The binder covered a mostly helical face of a TM2 domain-containing protein from a Cloacimonadota bacterium, a surface of aromatic and aliphatic side chains with charged residues at its margins.

Target sequence: MEKGKLYLLMGNAERARIFFEINNSDTVRILKGWSYLEEANWENSVKEFSLVSNDTALAITAKRLTQYAAKADKEIVQKNALLSALFSSIVPGGGRFYTGRSGDGLFSFLTVAIPGIVSYIYWKEDRKRAFSIAIGFTAIFYIGDIYGSFVSAEEFNKVKKKEYIEEIEKELHIKERFIK

The starting design was a 67-residue minibinder, two helices joined by a loop: MTEEERRRRRRERREEALEEFARKFGERIFETFLLMQSGGPRTPENDRQHEELRRMQRDFLRDFLAE

This is the structural model for those sequences.
Amino acid sequence: MEKGKLYLLMGNAERARIFFEINNSDTVRILKGWSYLEEANWENSVKEFSLVSNDTALAITAKRLTQYAAKADKEIVQKNALLSALFSSIVPGGGRFYTGRSGDGLFSFLTVAIPGIVSYIYWKEDRKRAFSIAIGFTAIFYIGDIYGSFVSAEEFNKVKKKEYIEEIEKELHIKERFIK
Amino acid sequence: MTEEERRRRRRERREEALEEFARKFGERIFETFLLMQSGGPRTPENDRQHEELRRMQRDFLRDFLAE
Repeated sequence: MEKGKLYLLMGNAERARIFFEINNSDTVRILKGWSYLEEANWENSVKEFSLVSNDTALAITAKRLTQYAAKADKEIVQKNALLSALFSSIVPGGGRFYTGRSGDGLFSFLTVAIPGIVSYIYWKEDRKRAFSIAIGFTAIFYIGDIYGSFVSAEEFNKVKKKEYIEEIEKELHIKERFIK
Repeated sequence: MTEEERRRRRRERREEALEEFARKFGERIFETFLLMQSGGPRTPENDRQHEELRRMQRDFLRDFLAE
């Protein structure tokens, strides 16, 4: 049990659960459920919390944890990473606006647009070598923006899940009560 | 001043703006690419880099669009 708590503090929930499998106490069931909850594995966390039955105070805590986990999909705002990438493919920086990072979106737009304008000017002036260089950088930045917009949505989702888990800890003090 | 002379001066100013931007931006190409593919939250260093590059973009647009 103490080694399992150490791995939870280190952020290794999967290894922590190995040390929790040997014991079926209400405390261990809460710790195992919490390990799933920290991974945003709401379904398995609820399964473990439902097994808490012997200690009345721990059963109350487990019920509250179950309520938070059951509401997680409804309460946590999430963004679609493929949709974010699609928006950026239509207009450079579009995915960054979708994920609420408008300053980054404007930066990305200009970072693609300026080399694009430069490449167009070189093409009209029949400067083929300069055109090829400018359009090459435009394409590289365009692809980089699409990828970054995909990652931006994934990061938004990770932050929102982390904020929800931190709200649960702030309300129920699981780490203070059971791990420290 | 003739219309042709006015067009020539505008073209010269735009070429100078392009060259200045290309010189400054070229020194930061890898930094710019790393910021473009980044989707994570900004660190203080990334904020500084982002602000410097935005200043360069703003300066270019001002100079390029000037009459």

Every structure here was predicted, and each swap's effect was inferred from the modelled interface rather than measured. Below, residues numbered 96 or higher belong to the target, and lower numbers to the binder. Each candidate was made from, and compared with, the working design, the best up to that point.

The first candidate, F64Y, altered a second-helix phenylalanine that rested on target I121. It was expected to bind about as well as the start and was not kept. The tyrosine made no consistent contact, suggesting that this position contributed little.

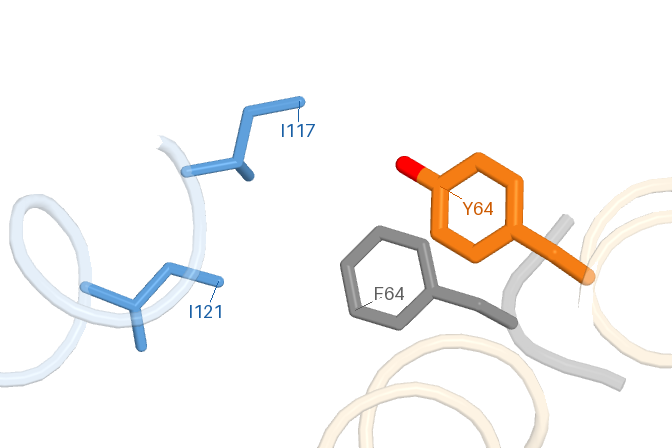
F64Y near target I117 and I121, with the old side chain gray, the new one orange and target residues blue. Each close-up shows one of several predicted models, with close polar atoms joined by dashes; the text follows the consensus of the predictions, so the two can differ.

L35I+R54P changed one residue in each helix, both lying against target F107. The pair was expected to give a weaker binder and was dropped. I35 lost touch with the target, while P54 still met F107. Either that loss or proline's tendency to disrupt helices could have been responsible.

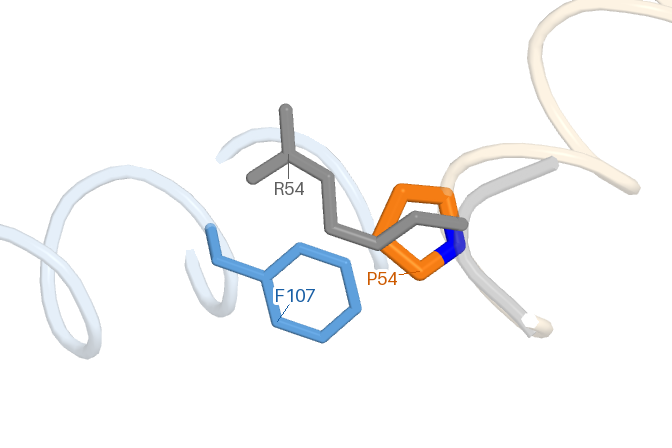
R54P beside target F107, with the old binder overlaid on the new pose.

R54I replaced the same arginine next to F107, this time alone. A stronger binder was expected, and it became the working design. Isoleucine reached L106 as well as F107, and binder T32 also met F107. A hydrophobic side chain probably suited this patch better than a charged one, without proline's cost to the helix.

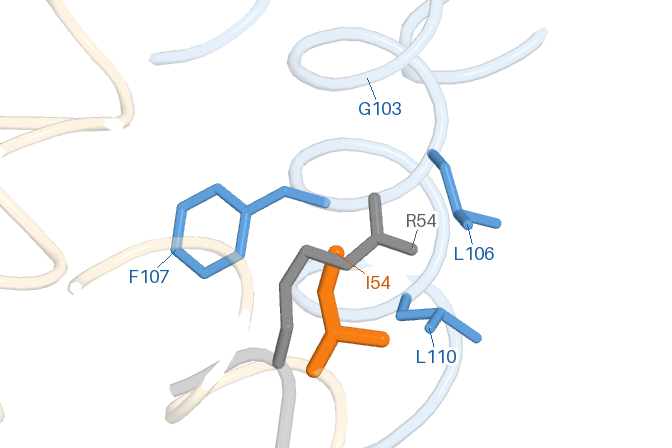
R54I among target G103, L106, F107 and L110.

In the loop, S38T replaced a serine hydrogen-bonded to target R96 through the backbone. This candidate was expected to be a weaker binder and was set aside. The bond survived, but contacts shifted elsewhere, including the loss of T32 against F107. Threonine's branch may have nudged the loop.

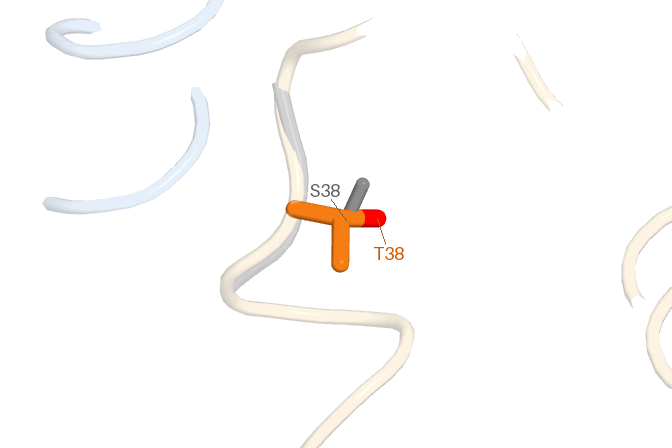
S38T, with no target residue near enough to be drawn.

G40N changed a loop glycine that had a backbone hydrogen bond with target R101. The expected result was a much weaker binder, which was discarded. Again the bond remained, but binder R14 lost its hold on I121 and E125. Glycine may have allowed a loop shape that asparagine adopted less easily.

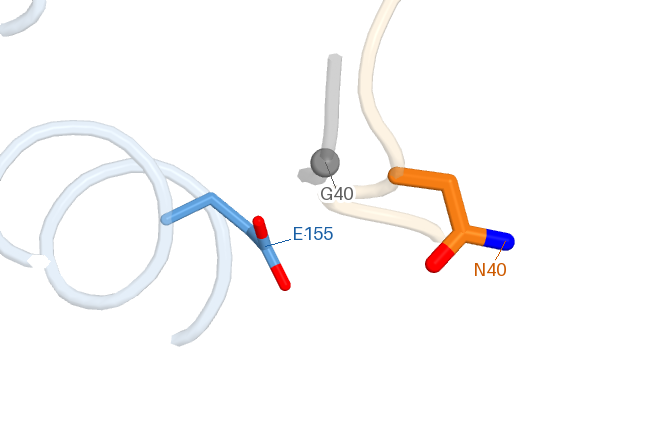
G40N near target E155.

R14V replaced that first-helix arginine, which lay along I121 and formed a salt bridge with E125. It was rejected as a much weaker binder in the prediction. Valine made no lasting contact, and the neighboring salt bridge between binder E15 and target R127 also disappeared. A short, neutral side chain apparently could not serve this charged edge.

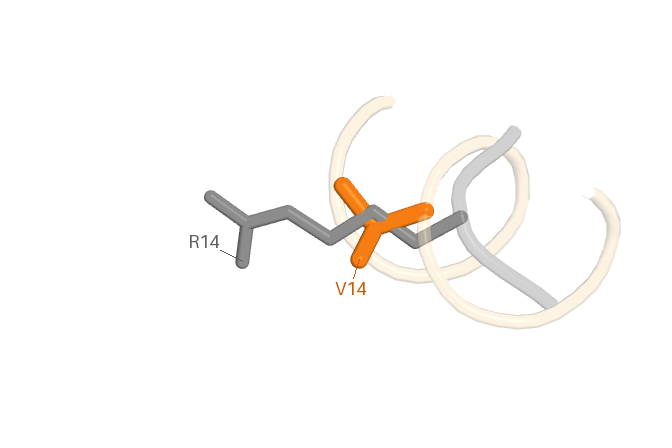
R14V, with the old binder overlaid on the new pose and no target residue close enough to show.

E15R reversed the charge of the glutamate paired with R127. The swap was expected to make a weaker binder and was not retained. R15 found no stable partner, plausibly because an attraction had become a repulsion.

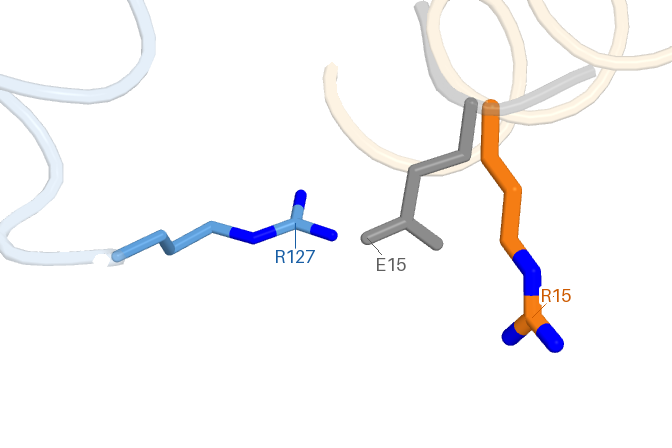
E15R and target R127.

Q37F+R58I changed a first-helix glutamine touching target Y147 and a second-helix arginine grazing L106. Together they were expected to make a stronger binder, and both entered the working design. F37 spread across I140, G144 and Y147, whereas I58 only brushed L110. An aromatic ring can fill the space that a glycine leaves on a helix, but neither swap was tested alone, so the credit could not be divided.

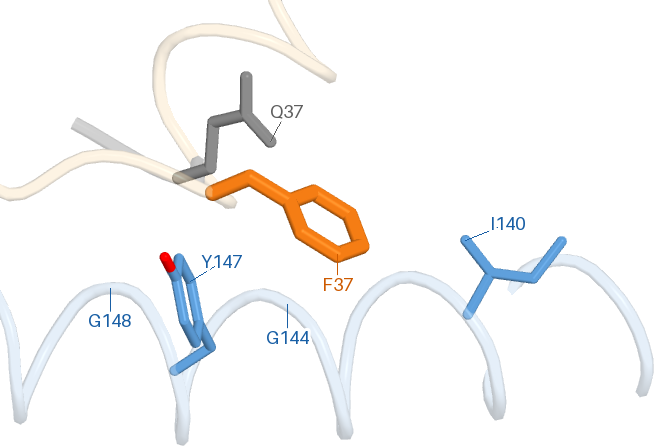
Q37F against target I140, G144, Y147 and G148.

M36L altered a first-helix methionine nestled among F107, S108, T111, F141 and D145, with a backbone hydrogen bond to R96. Expected binding was essentially unchanged, so methionine stayed. Leucine kept the bond and gave up F107 and T111 while reaching G144. The pocket seemed to accept either hydrophobic shape.

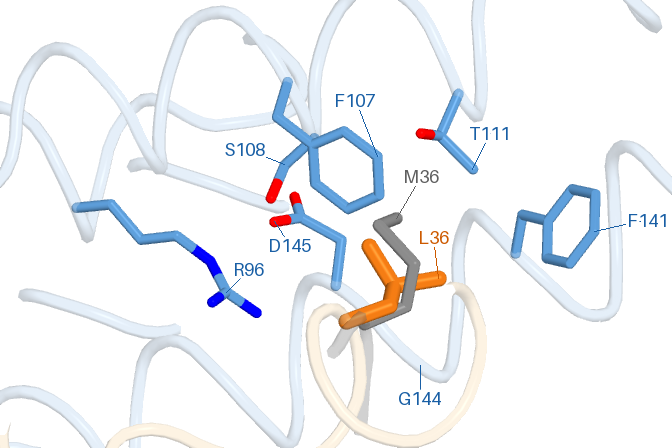
M36L among target R96, F107, S108, T111, F141, G144 and D145.

F21R+R42E replaced a first-helix phenylalanine resting on I114 and a loop arginine that lay against R101 and hydrogen-bonded to the G100 backbone. A much weaker binder was expected, and neither swap was kept. R21 made no reliable contact, and E42 still touched R101 but sat near the similarly charged D104. Lost hydrophobic contact, repulsion or both could have explained the decline.

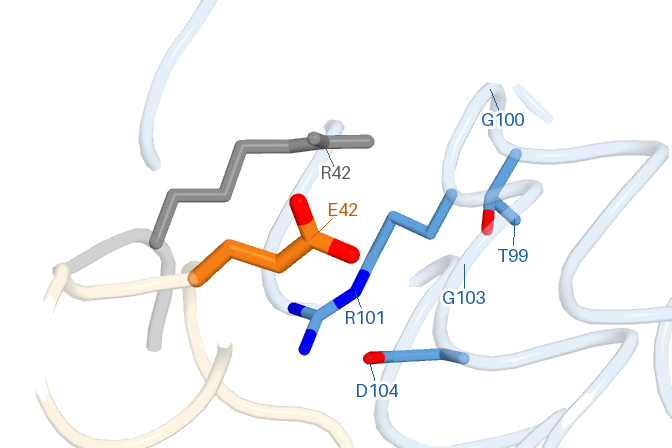
R42E near target T99, G100, R101, G103 and D104.

L53Y+Q57N changed two second-helix residues touching F107; the glutamine also met L110 and I114 and hydrogen-bonded to T111. This candidate was expected to be a far weaker binder and was abandoned. Y53 stayed against F107, but N57 retained only L110 and I114. The shorter amide probably could not reach T111, although tyrosine's bulk may also have mattered.

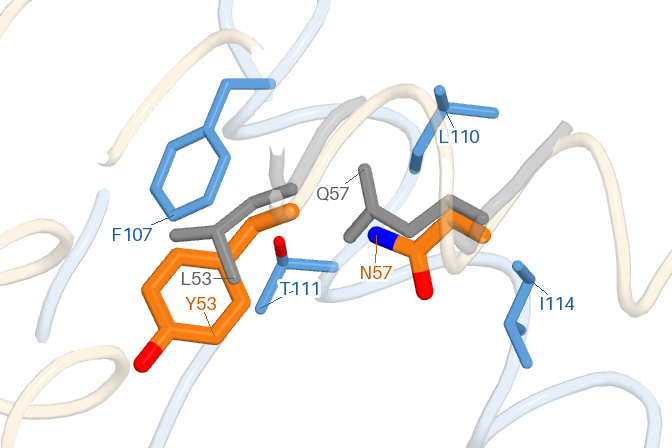
L53Y+Q57N facing target F107, L110, T111 and I114.

R42H revisited the loop arginine beside G100 and R101. The candidate was expected to be neither a stronger nor a weaker binder, and arginine remained. Histidine still touched R101, shedding both the hydrogen bond and the like-charge pairing, changes that may have cancelled out.

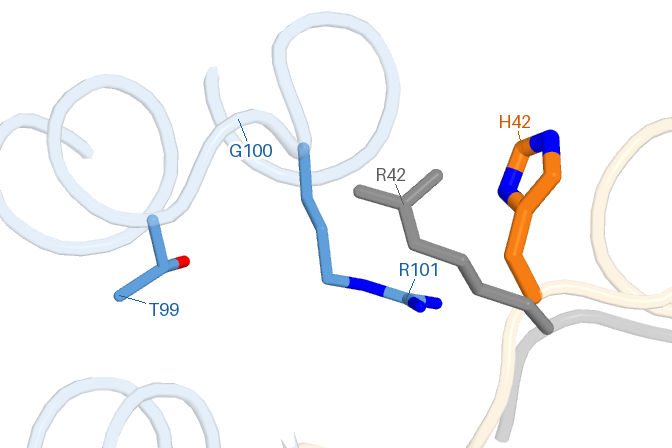
R42H beside target T99, G100 and R101.

R42Y+L61K replaced that arginine again, along with a second-helix leucine lying on I114. The prediction was for a much weaker binder, so the pair was left behind. Y42 touched R101 and D104 and hydrogen-bonded to the latter, while K61 scarcely reached I114. Putting a charge beside a hydrophobic patch was a plausible cause, but the two effects were not separated.

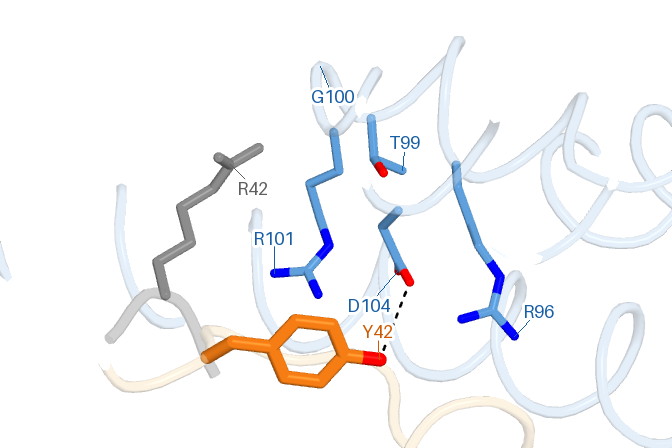
R42Y near target R96, T99, G100, R101 and D104.

Q57I changed only the glutamine that spanned F107, L110 and I114 and bonded to T111. It was expected to be a much weaker binder and was not adopted. The complex could not be modelled with confidence, leaving its new contacts uncertain. Isoleucine's side chain cannot hydrogen-bond, so this result, like the candidate containing Q57N, was consistent with a need for a long polar side chain here.

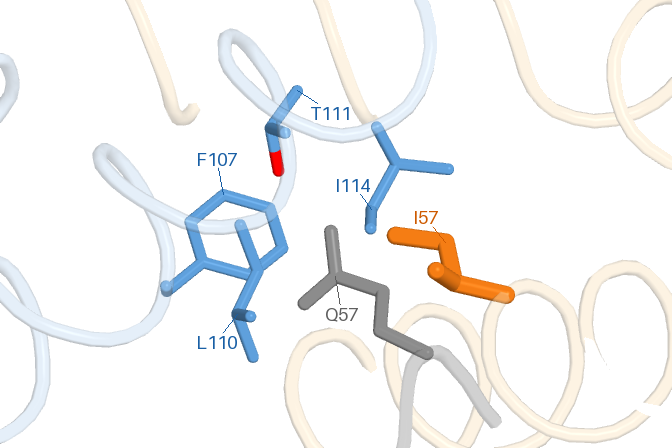
Q57I with target F107, L110, T111 and I114.

H50E replaced a second-helix histidine touching D104 and F107. Expected to be a stronger binder, it became the working design. Glutamate kept both contacts despite sharing a negative charge with D104, so its own contacts did not explain the gain. Binder R42 formed a salt bridge with D104 and F21 reached V118, hinting at an indirect benefit.

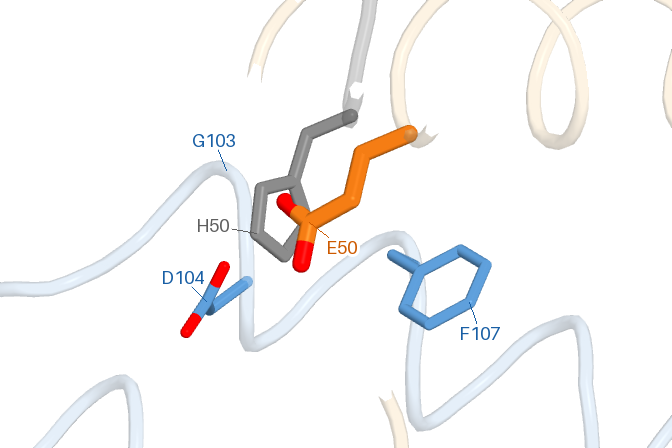
H50E beside target G103, D104 and F107.

The best design overall carried Q37F+H50E+R54I+R58I. Its interface was modelled confidently, and it was expected to be a much stronger binder than the start.

Final sequence: MTEEERRRRRRERREEALEEFARKFGERIFETFLLMFSGGPRTPENDRQEEELIRMQIDFLRDFLAE

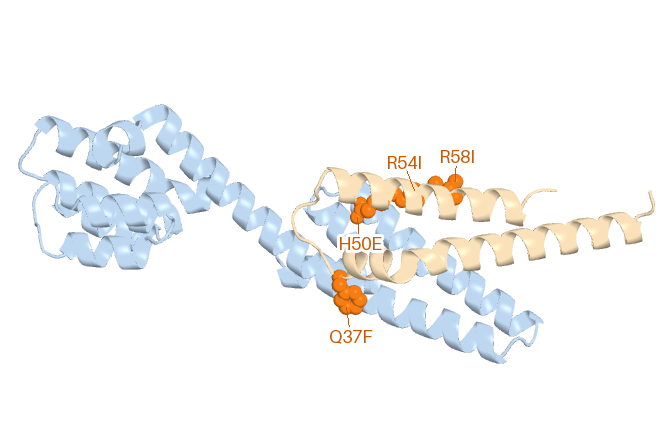
The whole final complex, with the target pale blue, the binder pale orange and side chains that differ from the start as orange spheres.

The predictions favored broad hydrophobic coverage of this target. Binder L35, L53 and I54 gathered around F107, while F21, F60 and L61 covered I114, and F25, I29 and F33 lay along the helix bearing F137 and F141. Position 36 accepted methionine or leucine, and phenylalanine at 37 with isoleucine at 58 was favored as a pair. Within this oily surface, position 57 appeared to need glutamine's reach and its hydrogen bond to T111.

At the edges, the predictions favored arginine at 14, glutamate at 15 opposite R127, glutamate at 50, and serine and glycine at loop positions 38 and 40. Position 42 tolerated histidine, and 64 tyrosine. The swaps to avoid were charge reversal at 15, a short nonpolar residue at 14 or 57, and bulkier residues at 38 or 40. Proline at 54 and positive charges at 21 or 61 also looked unfavorable, though each was seen only alongside another swap.